Scientist: What is the target?

Colleague: It is the gamma subunit of 2-oxoglutarate ferredoxin oxidoreductase from Harryflintia acetispora, or possibly one domain of it.

Scientist: The target sequence is MYEQIVFSGFGGQGIQSMSKMLARCAMAAGLQVSWMPAYGGAMRGGTSNVTVIVSDGEIASPMPCAGEVTAAVVMNNPSLVKFESYLRPGGLLLLNRSLIDLRPVRGDVEVLAVPANEMAEELGNARATNMIMLGCLLARTGMVLPSVMEGMIGEFFAAKEKLIPLNREAFGLGVRFVKEGGGHDL

The starting design, a 69-residue minibinder, is MEIDDSDIEELIEELRGRLVFIYFDPEDNVVTVYVQKGDEWKEFKLTNSKFAKKLFNEVLDSYSLEEEF

In silico complex, binder last:
């Protein structure tokens, strides 16, 4: 198994949180993991991106390569425009449909369009969008078992125990959305 | 280079704003950190497996991209 995941969006959309949670989860699962923050774009008001590489074998290069991206998690229009072209053929484009009104142009990738902001509102937790998107990512890719992420949520929020069930519920909602066949409507 | 808890805090401060990537290898519990030094990248490899997972987590926890505030 080899996954190269780019997370991209505006600051405050949980890009750092999603990528850190995935990297910690992969380490807990005993996988090789590389975490690479980007300094590109504006320091404010621009896009933020982080690339995570996860593998069950030796990573020949811990450096991300455009055209080798296996999944792109995008949270705004600029990120869609930039990172759709980075996907390998057969890769996963996971987009937050609530915030993206442009249409993907690749016919050779799988598109999962998630209404993550509406789903977060139904939970009464507007900050749940990042966990919903992570649930979708893991359910579709299978790179780490959802139960490992549920455990990692408990560890990550140990100092704020009230956030644990909220984040597990949001993550579980994302997993169920994909398993029930969601995300194919733009 | 072997690193203990006090060395981890000093390393994290030195890495602030200069981290290129961090890599964890579970086979030997080795963490590799690449930092930018001028026009070059410098590799730091942590061979003390006792602290490898702790260091990985602390680098992630302490590192902030400006766009997350």

Where does it sit?

Colleague: Its second strand pairs with the target strand running from Q32 to P37, and its second helix lies against the target helix bearing K20, A23, R24 and M27. A target loop with I59, P62 and M63 flanks the site. All structures here are computed, as is every verdict on binding; nothing is measured.

Scientist: What does G to L at binder position 17 do?

Colleague: Predicted binding is reduced. Neither residue keeps a steady contact with the target, so the contacts don't explain it. The loop may need glycine's flexibility.

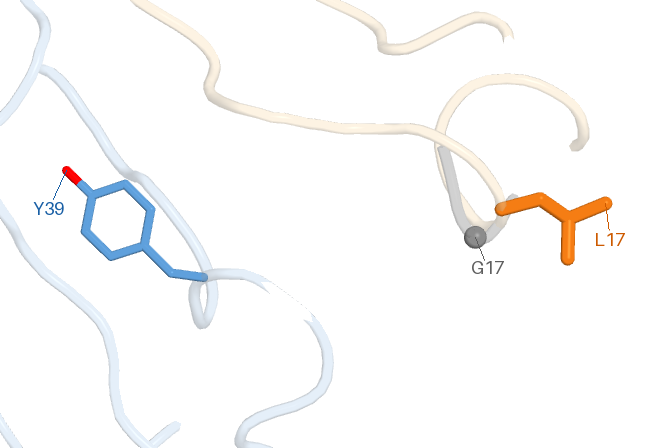
G to L at position 17 near target Y39, with the old side chain gray, the new one orange and target residues blue. Here and below, any dashes link polar atoms that lie close in one sampled model; the description keeps to bonds found in a majority of the models.

Scientist: And F to L at position 21?

Colleague: That improves predicted binding, and the variant becomes the running best. Leucine meets the same target residues as phenylalanine, M36, P62 and M63, while binder Y23 loses its packing against target Q32. The smaller, more flexible side chain may fit this nonpolar patch more comfortably.

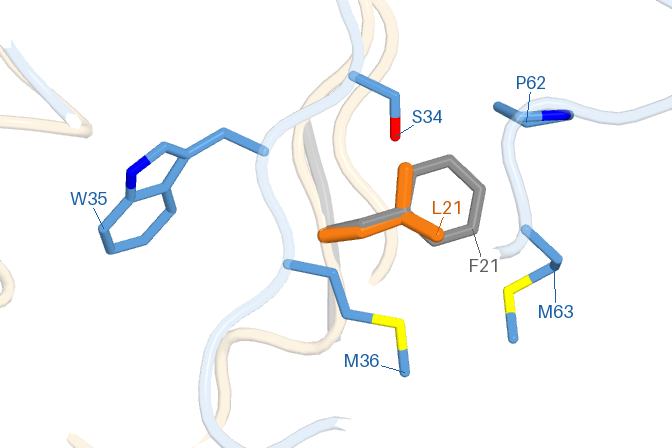
F to L at position 21, with target M36, P62 and M63.

Scientist: What about V to W at position 20, W to L at 41, L to A at 60 and S to H at 64?

Colleague: Predicted binding is greatly reduced, and the binder can't be placed reliably. In the running best, V20 grazes target M36 and P37, W41 covers target M63, L60 rests against target K20 and W35, and S64 hydrogen-bonds to that lysine. Shrinking L60 and W41 could leave gaps, but no single change can be blamed.

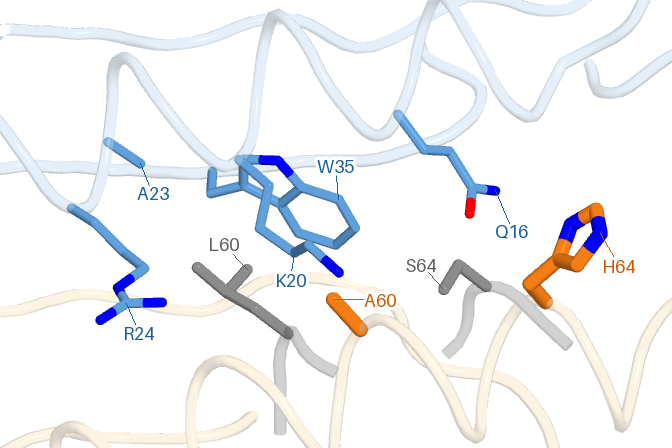
L to A at position 60 and S to H at 64, with target residues including K20 and W35.

Scientist: How does Q to R at position 36 fare?

Colleague: Predicted binding is improved, so this change joins L21 in the running best. Neither side chain on the binder's third strand touches the target steadily, although binder Y63 gains contact with target Q16. Any benefit is presumably indirect.

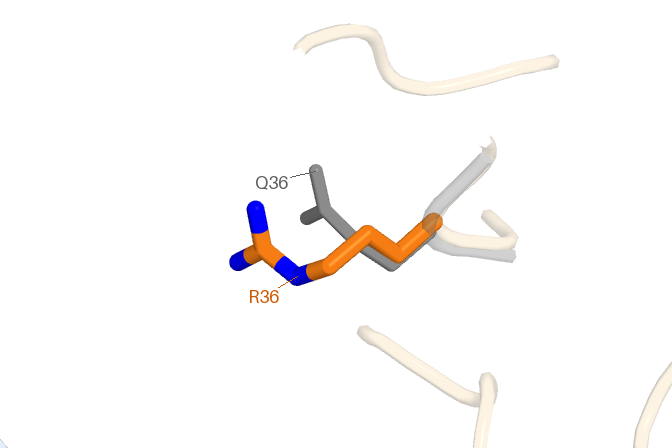
Q to R at position 36, with no target residue close enough to draw.

Scientist: Take L to E at position 19, Y to D at 23, P to F at 26 and N to E at 57.

Colleague: Together they sharply reduce predicted binding, leaving no dependable model of the complex. Beforehand, L19 touches target W35, and Y23 hydrogen-bonds to target Q32 while contacting V33, S34, I59 and P62. P26 nestles against target G30, L31 and Q32, and N57 hydrogen-bonds to target R24. Placing acids on largely nonpolar surfaces may be costly, though the effects can't be separated.

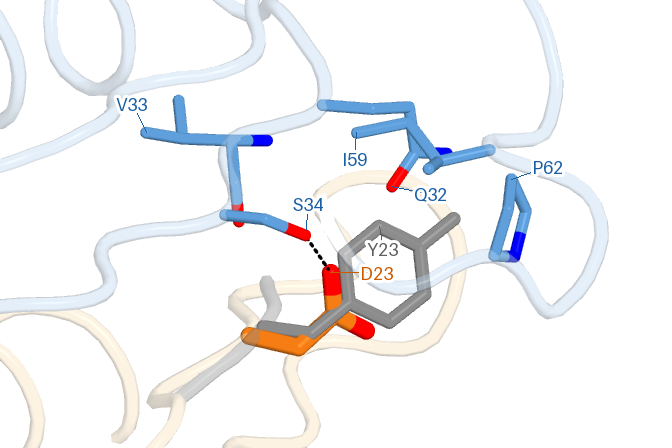
Y to D at position 23, with target Q32, V33, S34, I59 and P62.

Scientist: What happens with F to M at position 56, N to G at 57, E to V at 68 and F to Y at 69?

Colleague: Predicted binding is much reduced. F56 spans target A23, M27 and V33, whereas methionine keeps only M27. Glycine gives up the hydrogen bond to target R24, and valine loses those to the backbone of target Q16 and S17. Y69 gains one to target N130, which evidently can't offset the combined losses.

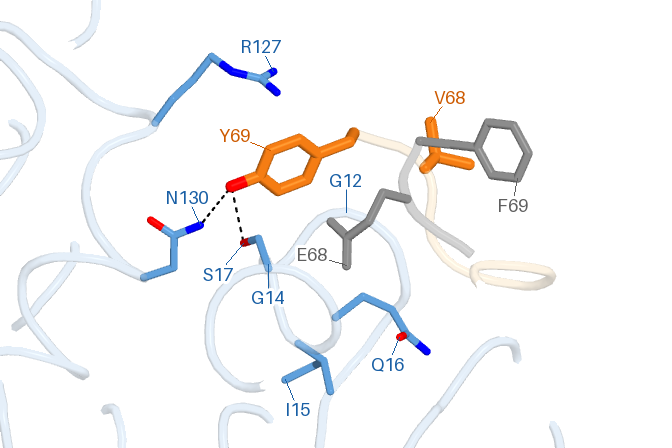
F to Y at position 69 and E to V at 68, with target residues including Q16, S17 and N130.

Scientist: And E to D at position 68 alone?

Colleague: Predicted binding is essentially unchanged, so E68 stays. The shorter aspartate loses the hydrogen bonds to target Q16 and S17 and only brushes R127. That suggests these contacts from the binder's tail contribute little.

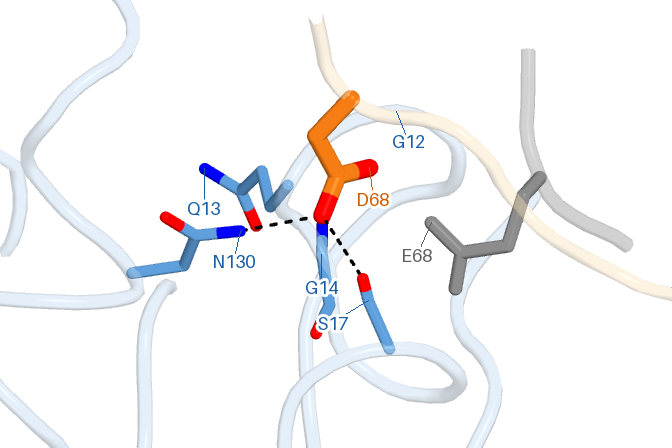
E to D at position 68, with the old binder overlaid on the new pose and target residues including G12, S17 and N130.

Scientist: What does Y to H at position 34 give?

Colleague: It reduces predicted binding. Binder Y34 lightly touches target P62, while histidine makes no steady contact, and binder L65 picks up target Q16. So faint a lost contact is a thin explanation; tyrosine may also support the binder's own sheet.

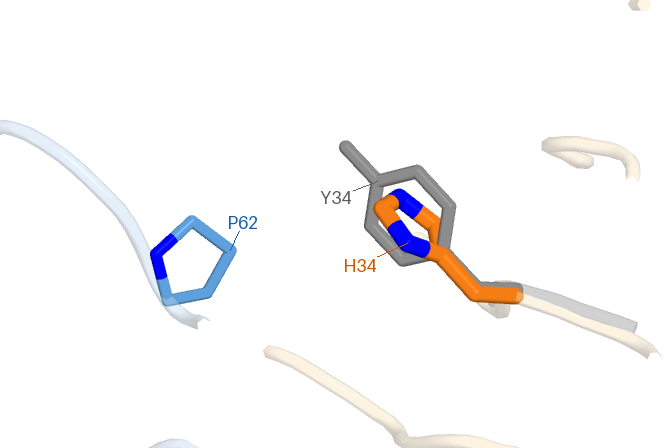
Y to H at position 34, with target P62.

Scientist: How about L to H at position 60?

Colleague: Predicted binding is strongly reduced. Leucine lies against target K20 and W35, with a backbone hydrogen bond to K20, but histidine only skims Q16 and K20. The binder shifts, and its F24 and F56 both lose target V33, while F56 and V59 move onto target W35. A polar ring seems a poor substitute for leucine between the tryptophan and the lysine's carbon chain.

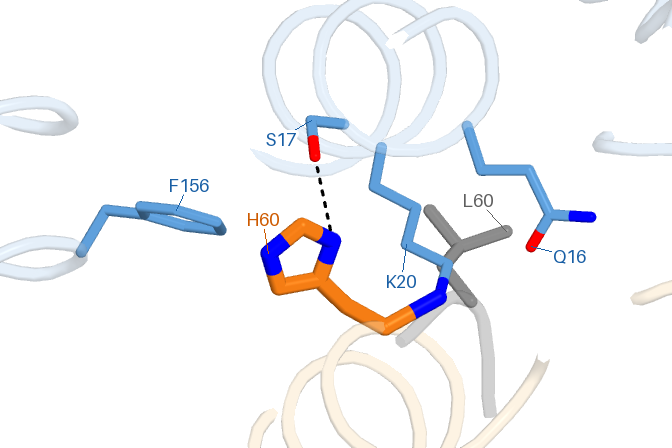
L to H at position 60, with the old binder overlaid on the new pose and target Q16, S17, K20 and F156.

Scientist: And F to D at position 24?

Colleague: Predicted binding is reduced by a wide margin, and no trustworthy placement emerges. Binder F24 covers target M27 and V33, and its backbone hydrogen-bonds to that of V33. Aspartate probably hurts by putting a charge on that nonpolar patch, and as a poor strand former it may also loosen the pairing.

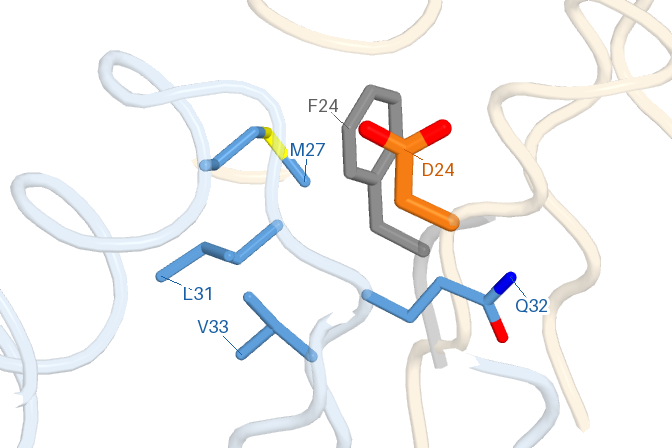
F to D at position 24, with target M27, L31, Q32 and V33.

Scientist: What about L to I at position 19?

Colleague: The result is a large reduction in predicted binding. Leucine leans on target W35, while isoleucine merely grazes P37. Branching closer to the backbone may keep it from reaching the tryptophan in this design.

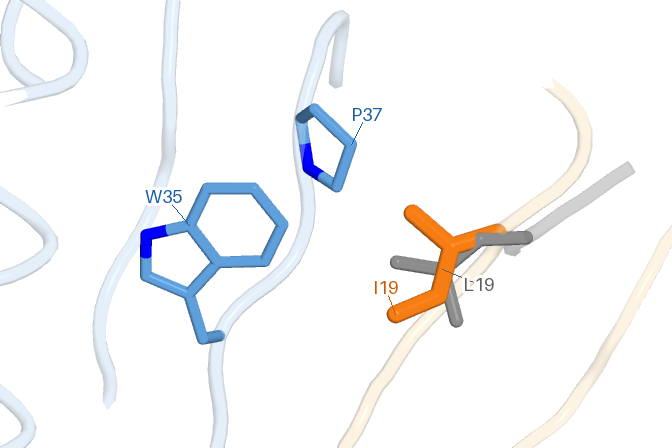
L to I at position 19, with target W35 and P37.

Scientist: Suppose we combine L to M at position 19, Y to L at 23, L to E at 60 and F to G at 69.

Colleague: Predicted binding is heavily reduced, and the binder's position becomes uncertain. The changes touch both L19 and L60, which contact target W35, remove the side chain that hydrogen-bonds to target Q32, and drop a faint contact with target G12. Glutamate at 60 is a plausible culprit given the histidine result, but it isn't isolated.

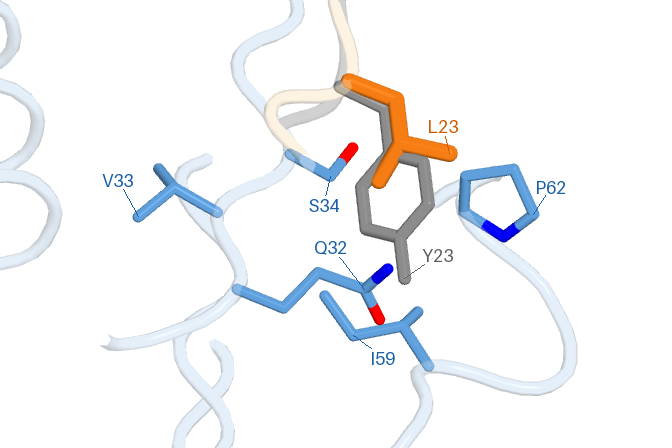
Y to L at position 23, with target Q32, V33, S34, I59 and P62.

Scientist: What does F to V at position 56 do?

Colleague: It greatly reduces predicted binding. Like methionine earlier, valine retains target M27 but misses A23 and V33. Binder F24 also loses V33, K53 loses M27, and L19 trades target W35 for M36. The broad aromatic ring appears to fill the space between the target's helix and strand, seating its neighbours too.

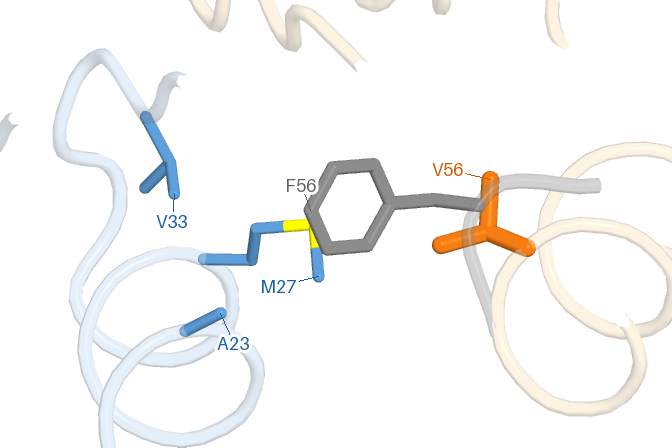
F to V at position 56, with target A23, M27 and V33.

Scientist: And E to Y at position 67?

Colleague: Predicted binding is about the same, and the change isn't kept. Glutamate only brushes target Q16, and tyrosine finds no steady partner, though binder L60 gains contact with target R24. This tail position seems peripheral.

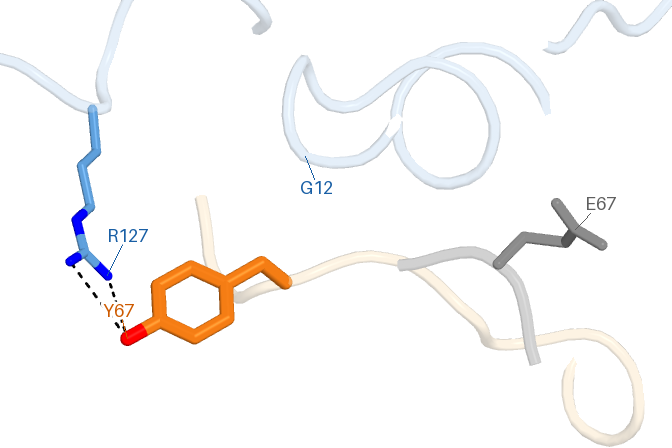
E to Y at position 67, with the old binder overlaid on the new pose and target G12 and R127.

Scientist: What about L to I at position 19, I to L at 22, Y to H at 23 and E to K at 27?

Colleague: Predicted binding is improved, and all four enter the running best. L22 preserves the backbone hydrogen bond and side-chain contact with target W35. H23 keeps the hydrogen bond to target Q32 and contact with P62, but gives up V33, S34 and I59. K27 comes just within reach of target E58, a possible weak charge attraction. Elsewhere, binder D25 gains a hydrogen bond to target Q32, and binder V20 and Y34 settle against target P37 and P62, respectively.

I19 again loses target W35 and only grazes M36. Since that change is harmful alone, its companions apparently compensate, but none can be credited individually.

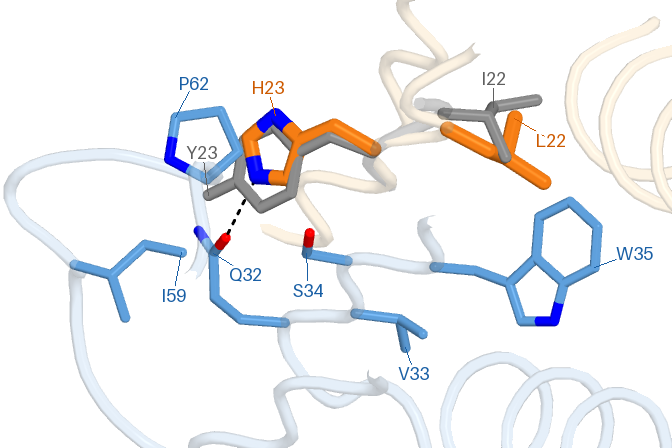
Y to H at position 23 and I to L at 22, with target residues including Q32, W35 and P62.

Scientist: How does E to D at position 67 fare?

Colleague: It leaves predicted binding effectively unchanged, so E67 remains. Neither acid contacts the target steadily, consistent with the indifference to tyrosine here.

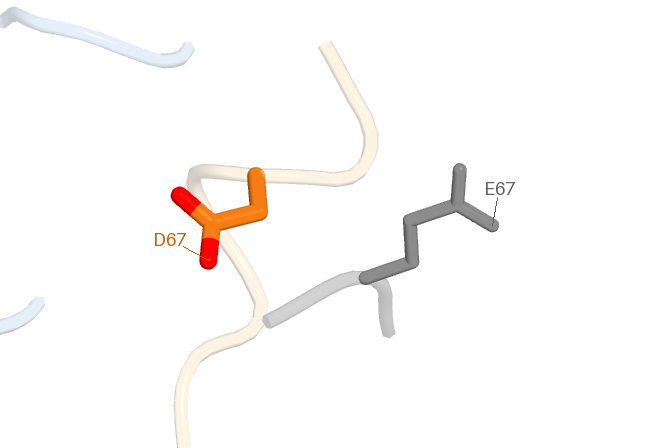
E to D at position 67, with the old binder overlaid on the new pose and no target residue close enough to draw.

Scientist: And N to S at position 57?

Colleague: Predicted binding is substantially reduced. Asparagine both hydrogen-bonds to target R24 and lies against it, whereas serine makes only glancing contact with R24 and M27. Serine is polar too, but probably too short to hold the arginine.

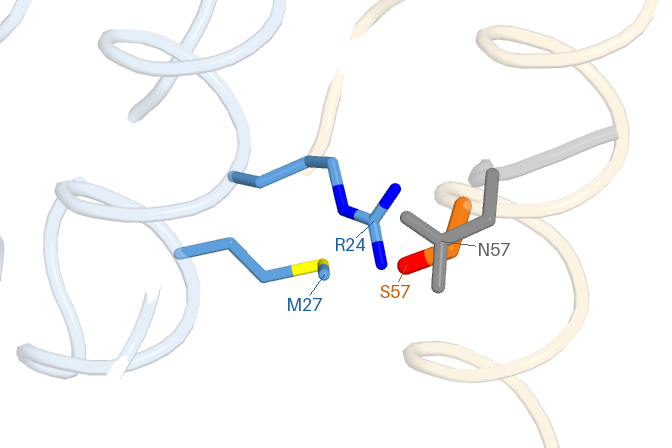
N to S at position 57, with target R24 and M27.

Scientist: Which design comes out best overall?

Colleague: The one carrying I19, L21, L22, H23, K27 and R36. Its predicted binding is greatly improved over the start, and its interface is modelled with confidence.

Its sequence is MEIDDSDIEELIEELRGRIVLLHFDPKDNVVTVYVRKGDEWKEFKLTNSKFAKKLFNEVLDSYSLEEEF

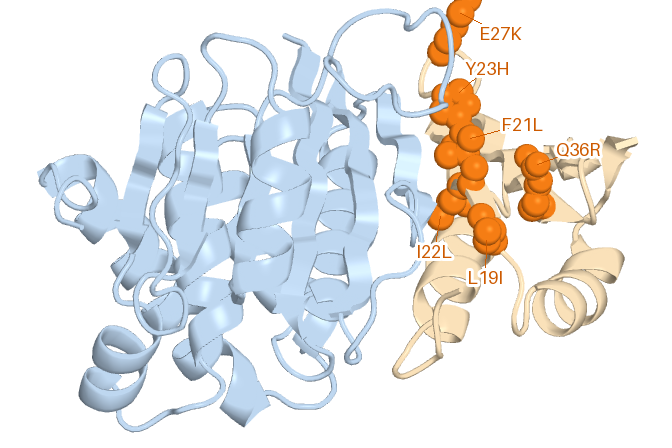
The final complex, with the target pale blue, the binder pale orange and side chains that differ from the start as orange spheres.

Scientist: So what does this target want from a binder?

Colleague: The predictions favor a strand that pairs, through binder positions 22 and 24, with the backbone of target W35 and V33. Along it, they favor leucine over phenylalanine at 21 against target M36, P62 and M63, an aliphatic side chain at 22, and phenylalanine at 24. In the best design, H23 and D25 hydrogen-bond to target Q32.

On the binder's helix, they favor F56 across target A23, M27 and V33, L60 against K20 and W35, and N57 reaching R24, beside the salt bridge from binder D61. Outside that core, they favor G17, Y34 and R36 for less obvious reasons, while tail positions 67 and 68 seem tolerant.

They argue against polar or charged side chains at 24 and 60, shorter ones at 56 and 57, and isoleucine at 19 without its accompanying changes.